Our target was a tail protein from Gallibacterium, or possibly one domain of it: MTKVKTDNQKTVTLTTKIKRGENTITDIVINKPNVFALKGLKLVDVLNVDVDAITKLLPRVTSPALTEMEIKSLDIVDFTELATSVITFFIKPDQLETA

Our starting binder was a nanobody of 126 residues: QVQLVESGGGSVQAGGSLRLSCAASGNIDDVLVMGWFRQAPGKEREGVAALNVLFGFTYYADSVKGRFTVSLDNAKNTVYLQMNSLKPEDTALYYCAATRLFLGSLALLPELYSYWGQGTQVTVSA

Here is the predicted structure of the unmutated complex.
Amino acid sequence: MTKVKTDNQKTVTLTTKIKRGENTITDIVINKPNVFALKGLKLVDVLNVDVDAITKLLPRVTSPALTEMEIKSLDIVDFTELATSVITFFIKPDQLETA
Amino acid sequence: QVQLVESGGGSVQAGGSLRLSCAASGNIDDVLVMGWFRQAPGKEREGVAALNVLFGFTYYADSVKGRFTVSLDNAKNTVYLQMNSLKPEDTALYYCAATRLFLGSLALLPELYSYWGQGTQVTVSA
């Protein structure tokens, strides 16, 4: 669900778990990015869901913070769910919130 | 749930035109991208054209650029695919699809779409 849930955070449940030693990560919290999170990135690339740009952005806004290697290994659906969750913080689609 | 109903398919000779329509209904408020896909016999389903409903960004397969145009009528919740200069290679079952994901450059990947129509056949004779 891509709806805006809270003021500053959204949660994405991965379809493919991430393993870190004994632990598995299934739920990722996306924090609302500030301007500093976009440092070194072009907004046009983020809004175009450029894979390199999103891979650099997600470590800065995820809890637990994902590594670039973990992001590169994601299923494409999970990758796109995470990207959608970040990008919708930038977007305020008045007539679309639900359309 | 989102329901998608395609129409406008048919048979046409090479060089001709068709316009496909896809009417969307149900819980469509969350839909961010609508797209057209096609599948010819023995081939994988491939992305043809897609449109971001918020910003109007459009995406096209290289094989259809300059010939096909995707557009949206927000008042009718209907996406169109205008197909001009049709070729026999365009013969396929054409599907409308929708997603609540923000796809950007990934808009032609069928695995990212959650809602699918039943398809409408387009047949282009030499």

The site was a largely helical surface of the target. One stretch contributed V44, L47, N48, V49 and V51, and another ran from I76 to K92, mixing hydrophobic side chains with threonines and charged residues. Numbering here is sequential along each chain and follows no antibody scheme.

The nanobody began by leaning mostly on CDR3. Its R100 formed a salt bridge with target E81, its S105 hydrogen-bonded to target N48 and V49, and its L101, F102, L106 and L112 supplied hydrophobic contacts. From CDR2, L54 and F55 rested on target I91. All structures and outcomes were computed from modelled complexes, and none was measured. Each mutant was compared with the best design so far, which we will call the reference.

## Mutant 1: L54→I

L54→I, when placed in CDR2 of the starting design, shifted predicted binding very favorably. Both isomers lay against target I91, but the pose moved. Binder F55 gained target L47 and I87, and binder F57 reached target V44. In exchange, binder F102 left target L47 and V49, and binder S105 lost its backbone-to-backbone hydrogen bond with target N48. Isoleucine branches closer to the backbone, which may have seated CDR2 so that its aromatic rings could engage. This mutant became the reference.

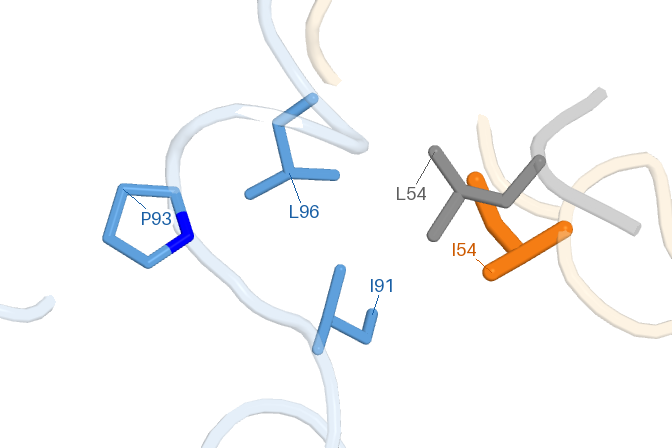
L54→I is shown with the old side chain in gray, the new one in orange, and target I91, P93 and L96 in blue. The close-ups each come from a single predicted structure, whose polar contacts are dashed; the discussion ignores those that don't recur across predictions.

## Mutant 2: L106→A

Put simply, L106→A in CDR3 was predicted to make this binder stick about as tightly as before. The leucine had rested on target I76, while alanine found no lasting partner. That leucine contact apparently contributed little, and the reference stayed as it was.

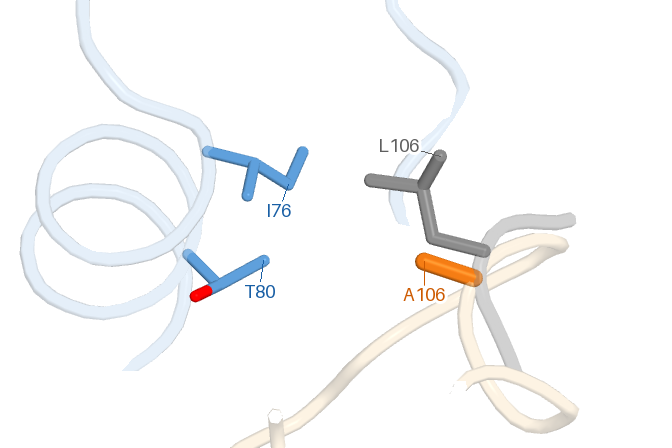
L106→A is shown beside target I76 and T80.

## Mutant 3: R100→I

The R100→I substitution in CDR3 severely compromised predicted affinity. The salt bridge to target E81 gave way to a glancing contact with target T84, and the effects spread. Binder F55, F57 and Y59 lost target I87, V44 and N48, respectively, while binder S105 regained hydrogen bonds to target N48 and V49 and binder L106 met target F79. The cost may therefore have come from loosening CDR2 rather than from the missing charge.

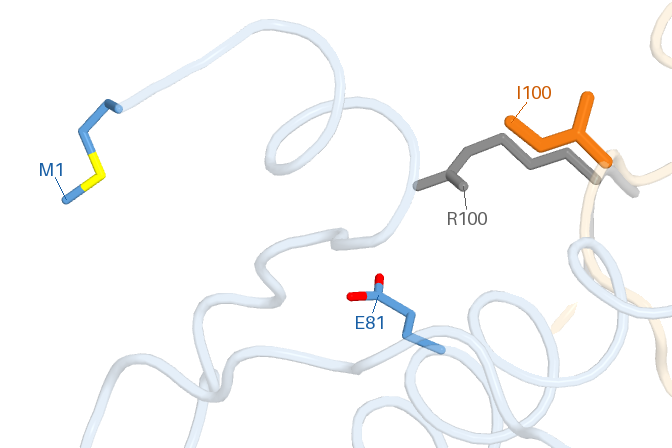
R100→I is shown with target M1 and E81.

## Mutant 4: F55→G/L106→Y

F55→G/L106→Y, when placed in the reference, shifted predicted binding very unfavorably. Binder F55 had covered target L47, I87 and I91, and binder L106 had met target I76. The mutant could not be placed reliably, so its contacts were unknown. Stripping a ring from that hydrophobic patch was a plausible cause, though neither substitution was tested alone.

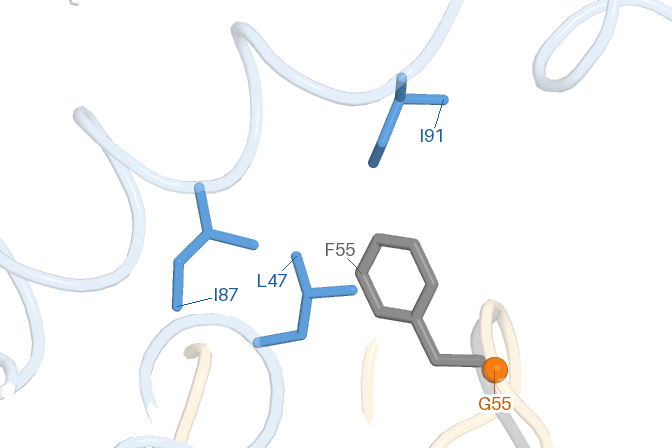
F55→G is laid onto the earlier design's pose, beside target L47, I87 and I91.

## Mutant 5: L103→F/L109→F

With L103→F/L109→F in CDR3, the binder was expected to stick far less tightly. Its L103 had sat against target T80, and its L109 had grazed target I76. With both enlarged, no trustworthy complex emerged. Perhaps one or both rings were too bulky for the loop to keep its shape.

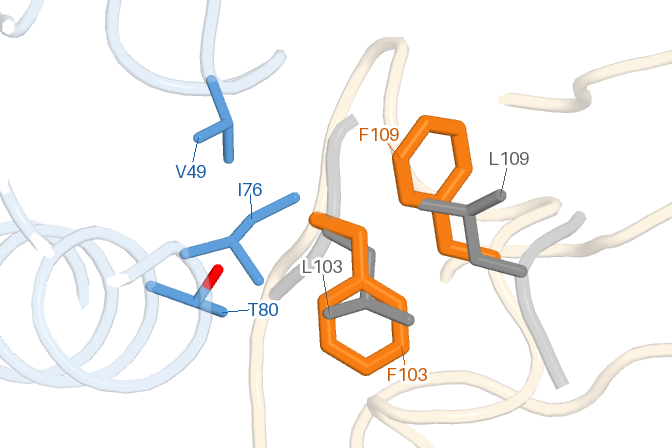
L103→F/L109→F is shown with target V49, I76 and T80.

## Mutant 6: R100→L

The R100→L substitution largely spared predicted affinity, and the reference was kept. Like isoleucine, leucine gave up the salt bridge to target E81 and only brushed target T84, yet this time the other contacts held. So the salt bridge looked dispensable. Isoleucine's trouble more likely came from its branching next to the backbone, which could have altered the set of CDR3.

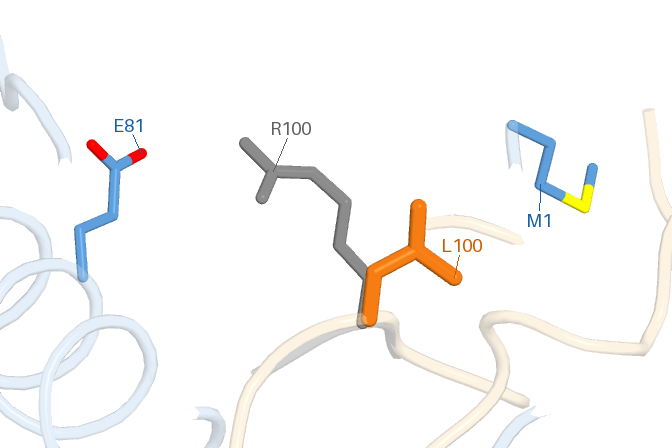
R100→L is shown with target M1 and E81.

## Mutant 7: N52→I

N52→I, when introduced into CDR2 of the reference, shifted modelled binding sharply for the worse. Asparagine had only skimmed target L47, and isoleucine held no stable contact. Around it, the changes of the first mutant were reversed: binder F55 lost target L47 and I87, binder F57 lost target V44, and binder F102 and S105 recovered their earlier contacts. This suggested that N52 helped position CDR2.

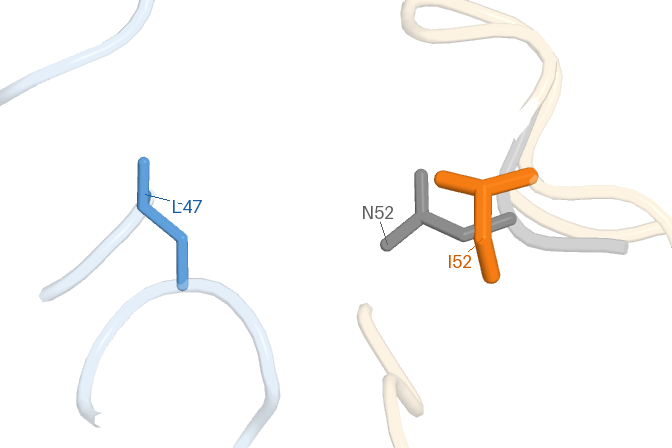
N52→I is shown beside target L47.

## Mutant 8: L101→N/L103→D

Put simply, L101→N/L103→D made the binder stick far less tightly in the prediction. Both CDR3 leucines had leaned on target T80, with L101 also reaching target E81, and the mutant had no dependable placement. Polar groups are costly to bury, and an aspartate might also have been repelled by target E81, but the two effects could not be separated.

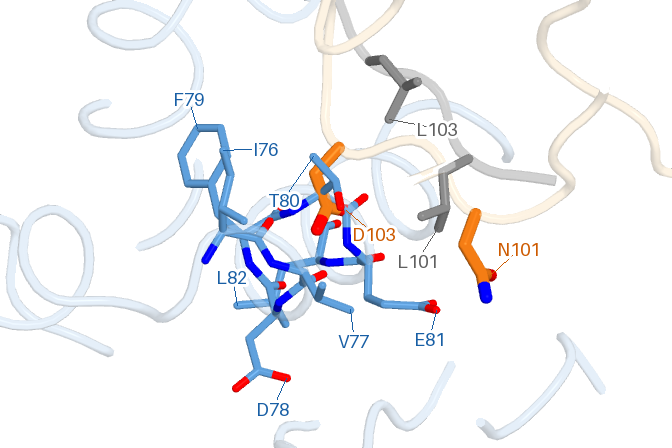
L101→N/L103→D is laid onto the earlier design's pose, alongside target residues I76 through L82.

## Mutant 9: L106→F

The L106→F substitution boosted predicted affinity. Where leucine had reached only target I76, phenylalanine spanned target V51, I76 and F79. Farther away, binder D29 picked up a contact with target E97. Recall that alanine here had changed little: leucine seemingly fell short of a hydrophobic patch that the broader ring could cover. This mutant became the reference, carrying I54 and F106.

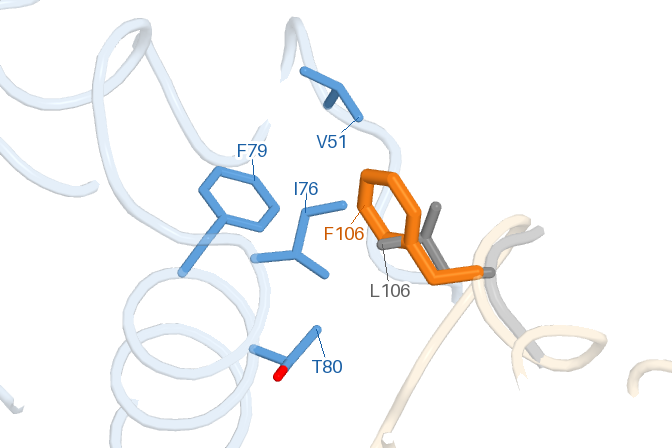
L106→F is shown with target V51, I76, F79 and T80.

## Mutant 10: F106→L/L109→E

F106→L/L109→E, when placed in the new reference, shifted computed binding very unfavorably. Binder position 106 kept target I76 but lost target V51 and F79, while glutamate at 109 gave up the leucine's faint contact with target I76. Undoing the previous gain presumably explained part of the drop, and a charge near this hydrophobic surface may have added to it.

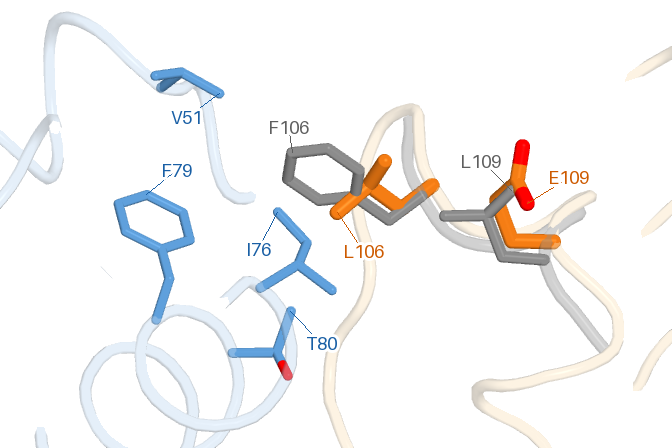
F106→L/L109→E is shown with target V51, I76, F79 and T80.

## Mutant 11: L112→G

L112→G in CDR3 was predicted to make the binder stick less tightly. Leucine had covered target I76 and V77, whereas glycine held neither, and binder D29 also lost target E97. The likely cost was the missing hydrophobic side chain, perhaps along with a more flexible loop.

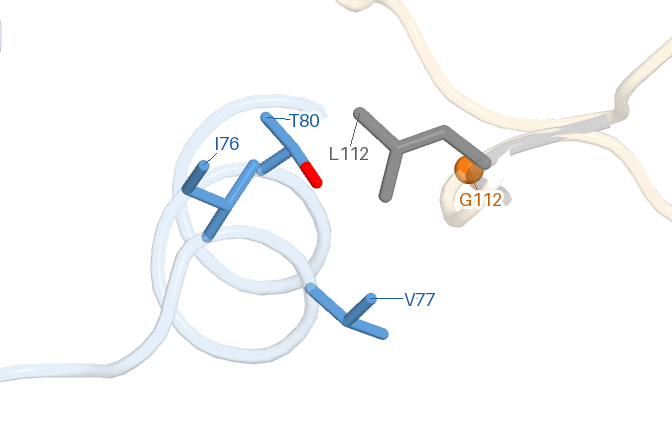
L112→G is shown beside target I76, V77 and T80.

## Mutant 12: F57→L/L112→V

The F57→L/L112→V pair greatly compromised predicted affinity. Binder F57 had lain across target V44, L47 and N48, and leucine kept none of these. Valine at 112 retained target I76 but lost V77. Binder F55 and Y59 also let go of target I87 and N48, respectively, although binder S105 gained a backbone hydrogen bond to target N48 and binder F106 gained target V49 and T80. Again, extra CDR3 contacts did not seem to repay a loosened CDR2, though either substitution could have contributed.

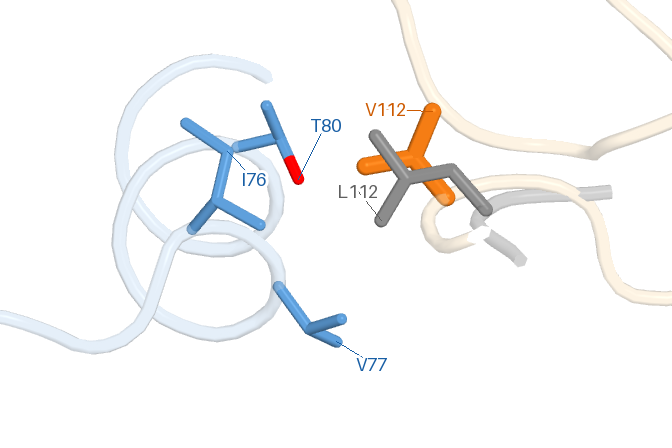
L112→V is shown beside target I76, V77 and T80.

## Mutant 13: I54→V

I54→V, when placed in the reference, left predicted binding about where it was. Valine met target I91 just as isoleucine had. Both branch at the beta carbon and leucine does not, which supported the idea that shape mattered more than size here. The reference kept I54.

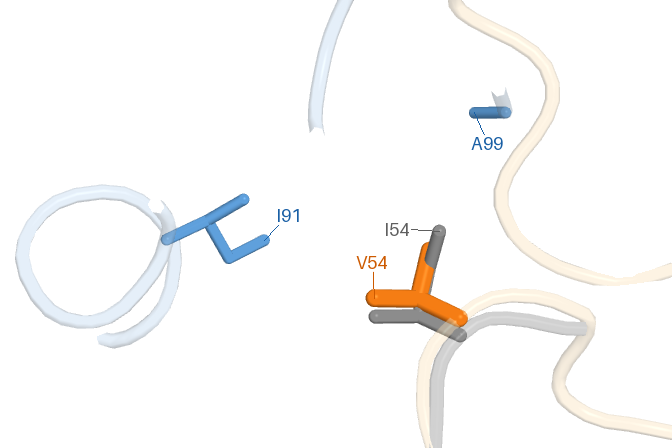
I54→V is shown with target I91 and A99.

## Mutant 14: V33→T

Put simply, V33→T in CDR1 was expected to leave the binder sticking much as before. Neither residue made a persistent contact with the target, and their similar shapes probably made the exchange easy to accommodate. It was not carried forward.

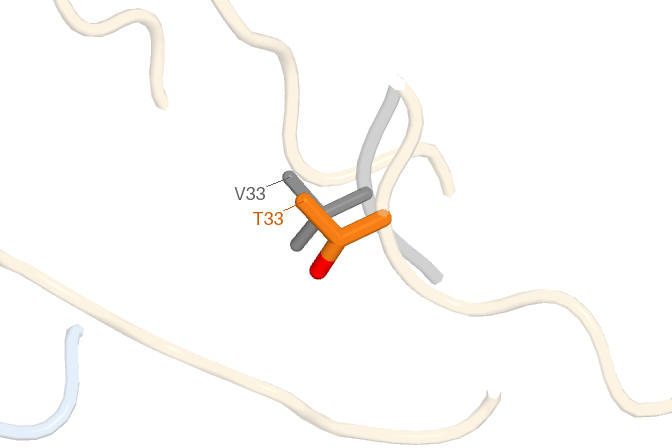
V33→T is shown with no target residue near enough to be drawn.

## Mutant 15: I28→T/N52→Q

The I28→T/N52→Q pair compromised predicted affinity. Binder position 28, in CDR1, had no regular target partner before or after. Glutamine at 52 lost the asparagine's light touch on target L47, and binder D29 lost target E97. These small changes did not explain the result well. It fitted a structural role for N52, but an effect of I28→T could not be excluded.

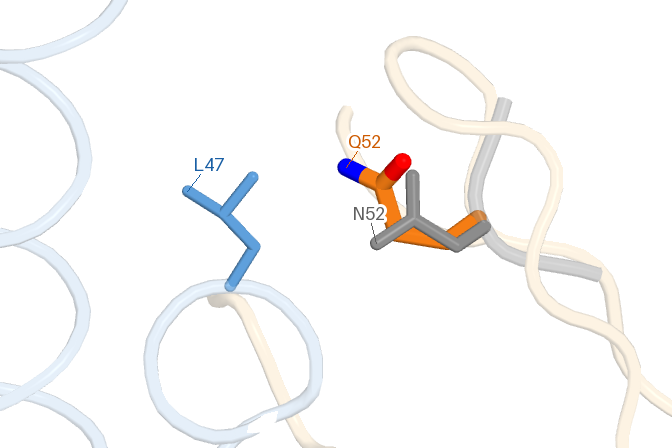
N52→Q is shown beside target L47.

## Mutant 16: G104→S

G104→S, when placed in CDR3 of the reference, shifted predicted binding strongly for the worse. Glycine had just grazed target N48 and V49, and with serine the binder's placement became uncertain. There may have been no room for a side chain, or the loop may have needed backbone angles that glycine adopts most easily.

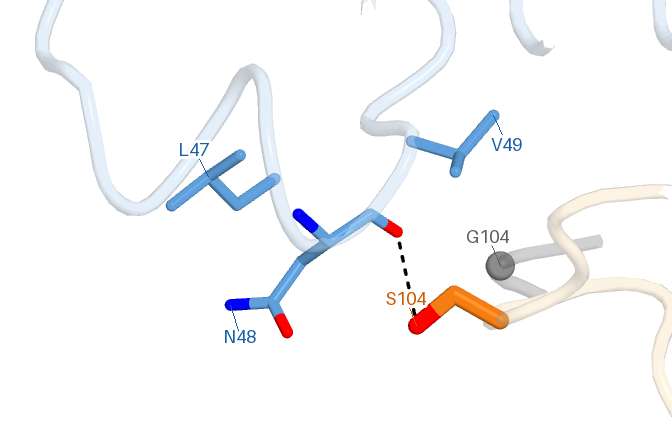
G104→S is shown with target L47, N48 and V49.

## Mutant 17: L32→Y/S105→P

With L32→Y/S105→P, the binder was predicted to stick more tightly. In CDR1, leucine had only brushed target T84 and L96, whereas tyrosine settled against target T84, T88 and I91 and hydrogen-bonded to target K92. In CDR3, serine had no lasting contact in the reference, while proline met target V49. A ring with a polar tip plausibly suited that mixed surface, and proline may have steadied its loop, but neither could be credited alone. Both were carried into the reference.

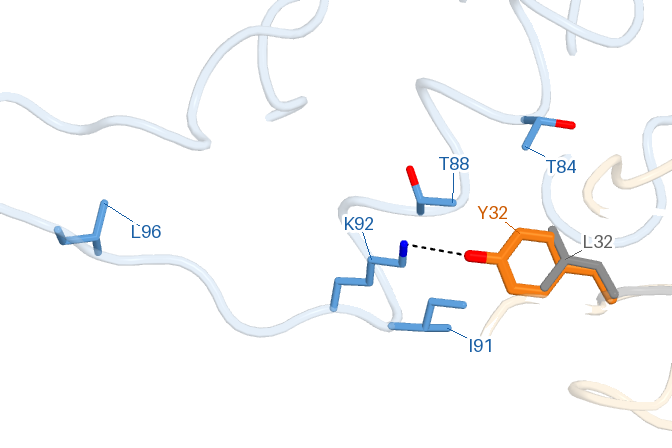
L32→Y is shown with target T84, T88, I91, K92 and L96.

## Mutant 18: Y32→H/F102→G

The Y32→H/F102→G pair severely compromised computed affinity. Binder Y32 had engaged target T84, T88, I91 and K92, while binder F102 had lain against target T84, I87 and I91, with a backbone hydrogen bond to T84. The mutant yielded no convincing arrangement on the target. Both substitutions removed bulk facing the same helix, which may have undermined that part of the interface, though their shares were unknown.

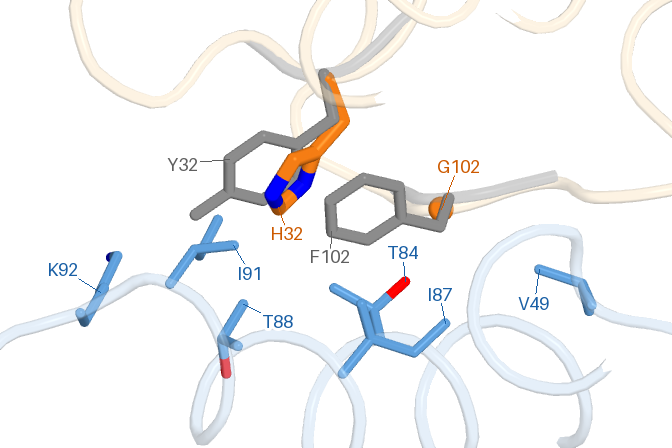
Y32→H/F102→G is laid onto the earlier design's pose, with target V49, T84, I87, T88, I91 and K92.

## What the predictions favored

The best design overall was mutant 17, carrying L32→Y/L54→I/S105→P/L106→F. It was predicted to bind far better than the start, and its interface was modelled with confidence.

Its sequence was: QVQLVESGGGSVQAGGSLRLSCAASGNIDDVYVMGWFRQAPGKEREGVAALNVIFGFTYYADSVKGRFTVSLDNAKNTVYLQMNSLKPEDTALYYCAATRLFLGPFALLPELYSYWGQGTQVTVSA

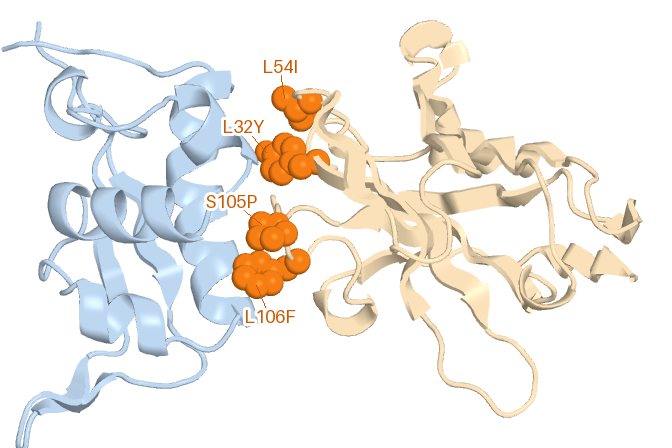
The whole final complex is shown with the target in pale blue, the binder in pale orange, and the side chains that differ from the start as orange spheres.

So what did this target want from a binder? The predictions favored broad hydrophobic and aromatic coverage, shared between the loops. In CDR2, that meant a beta-branched residue at 54, isoleucine or valine, against target I91. The favored pose also put binder F55 on target L47, I87 and I91, binder F57 on target V44, L47 and N48, and binder Y59 in a hydrogen bond with target N48.

In CDR3, they favored phenylalanine at 106 across target V51, I76 and F79, and leucine at 112 over target I76 and V77. The best design also kept leucines at 101 and 103 on target T80 and phenylalanine at 102 on target T84, I87 and I91. It added proline at 105 against target V49 and, in CDR1, tyrosine at 32 reaching target K92. The evidence for these last five positions, as for 55 and 57, came only from paired substitutions.

The binder's salt bridge to target E81 appeared optional, since leucine could stand in at 100, although isoleucine could not. The predictions argued against replacing binder N52 or G104, however lightly they touched the target, and against the combinations that put polar, acidic or bulkier residues at binder 101, 103 and 109. Above all, they disfavored changes that pulled the CDR2 rings off the target, even when CDR3 gained contacts in return.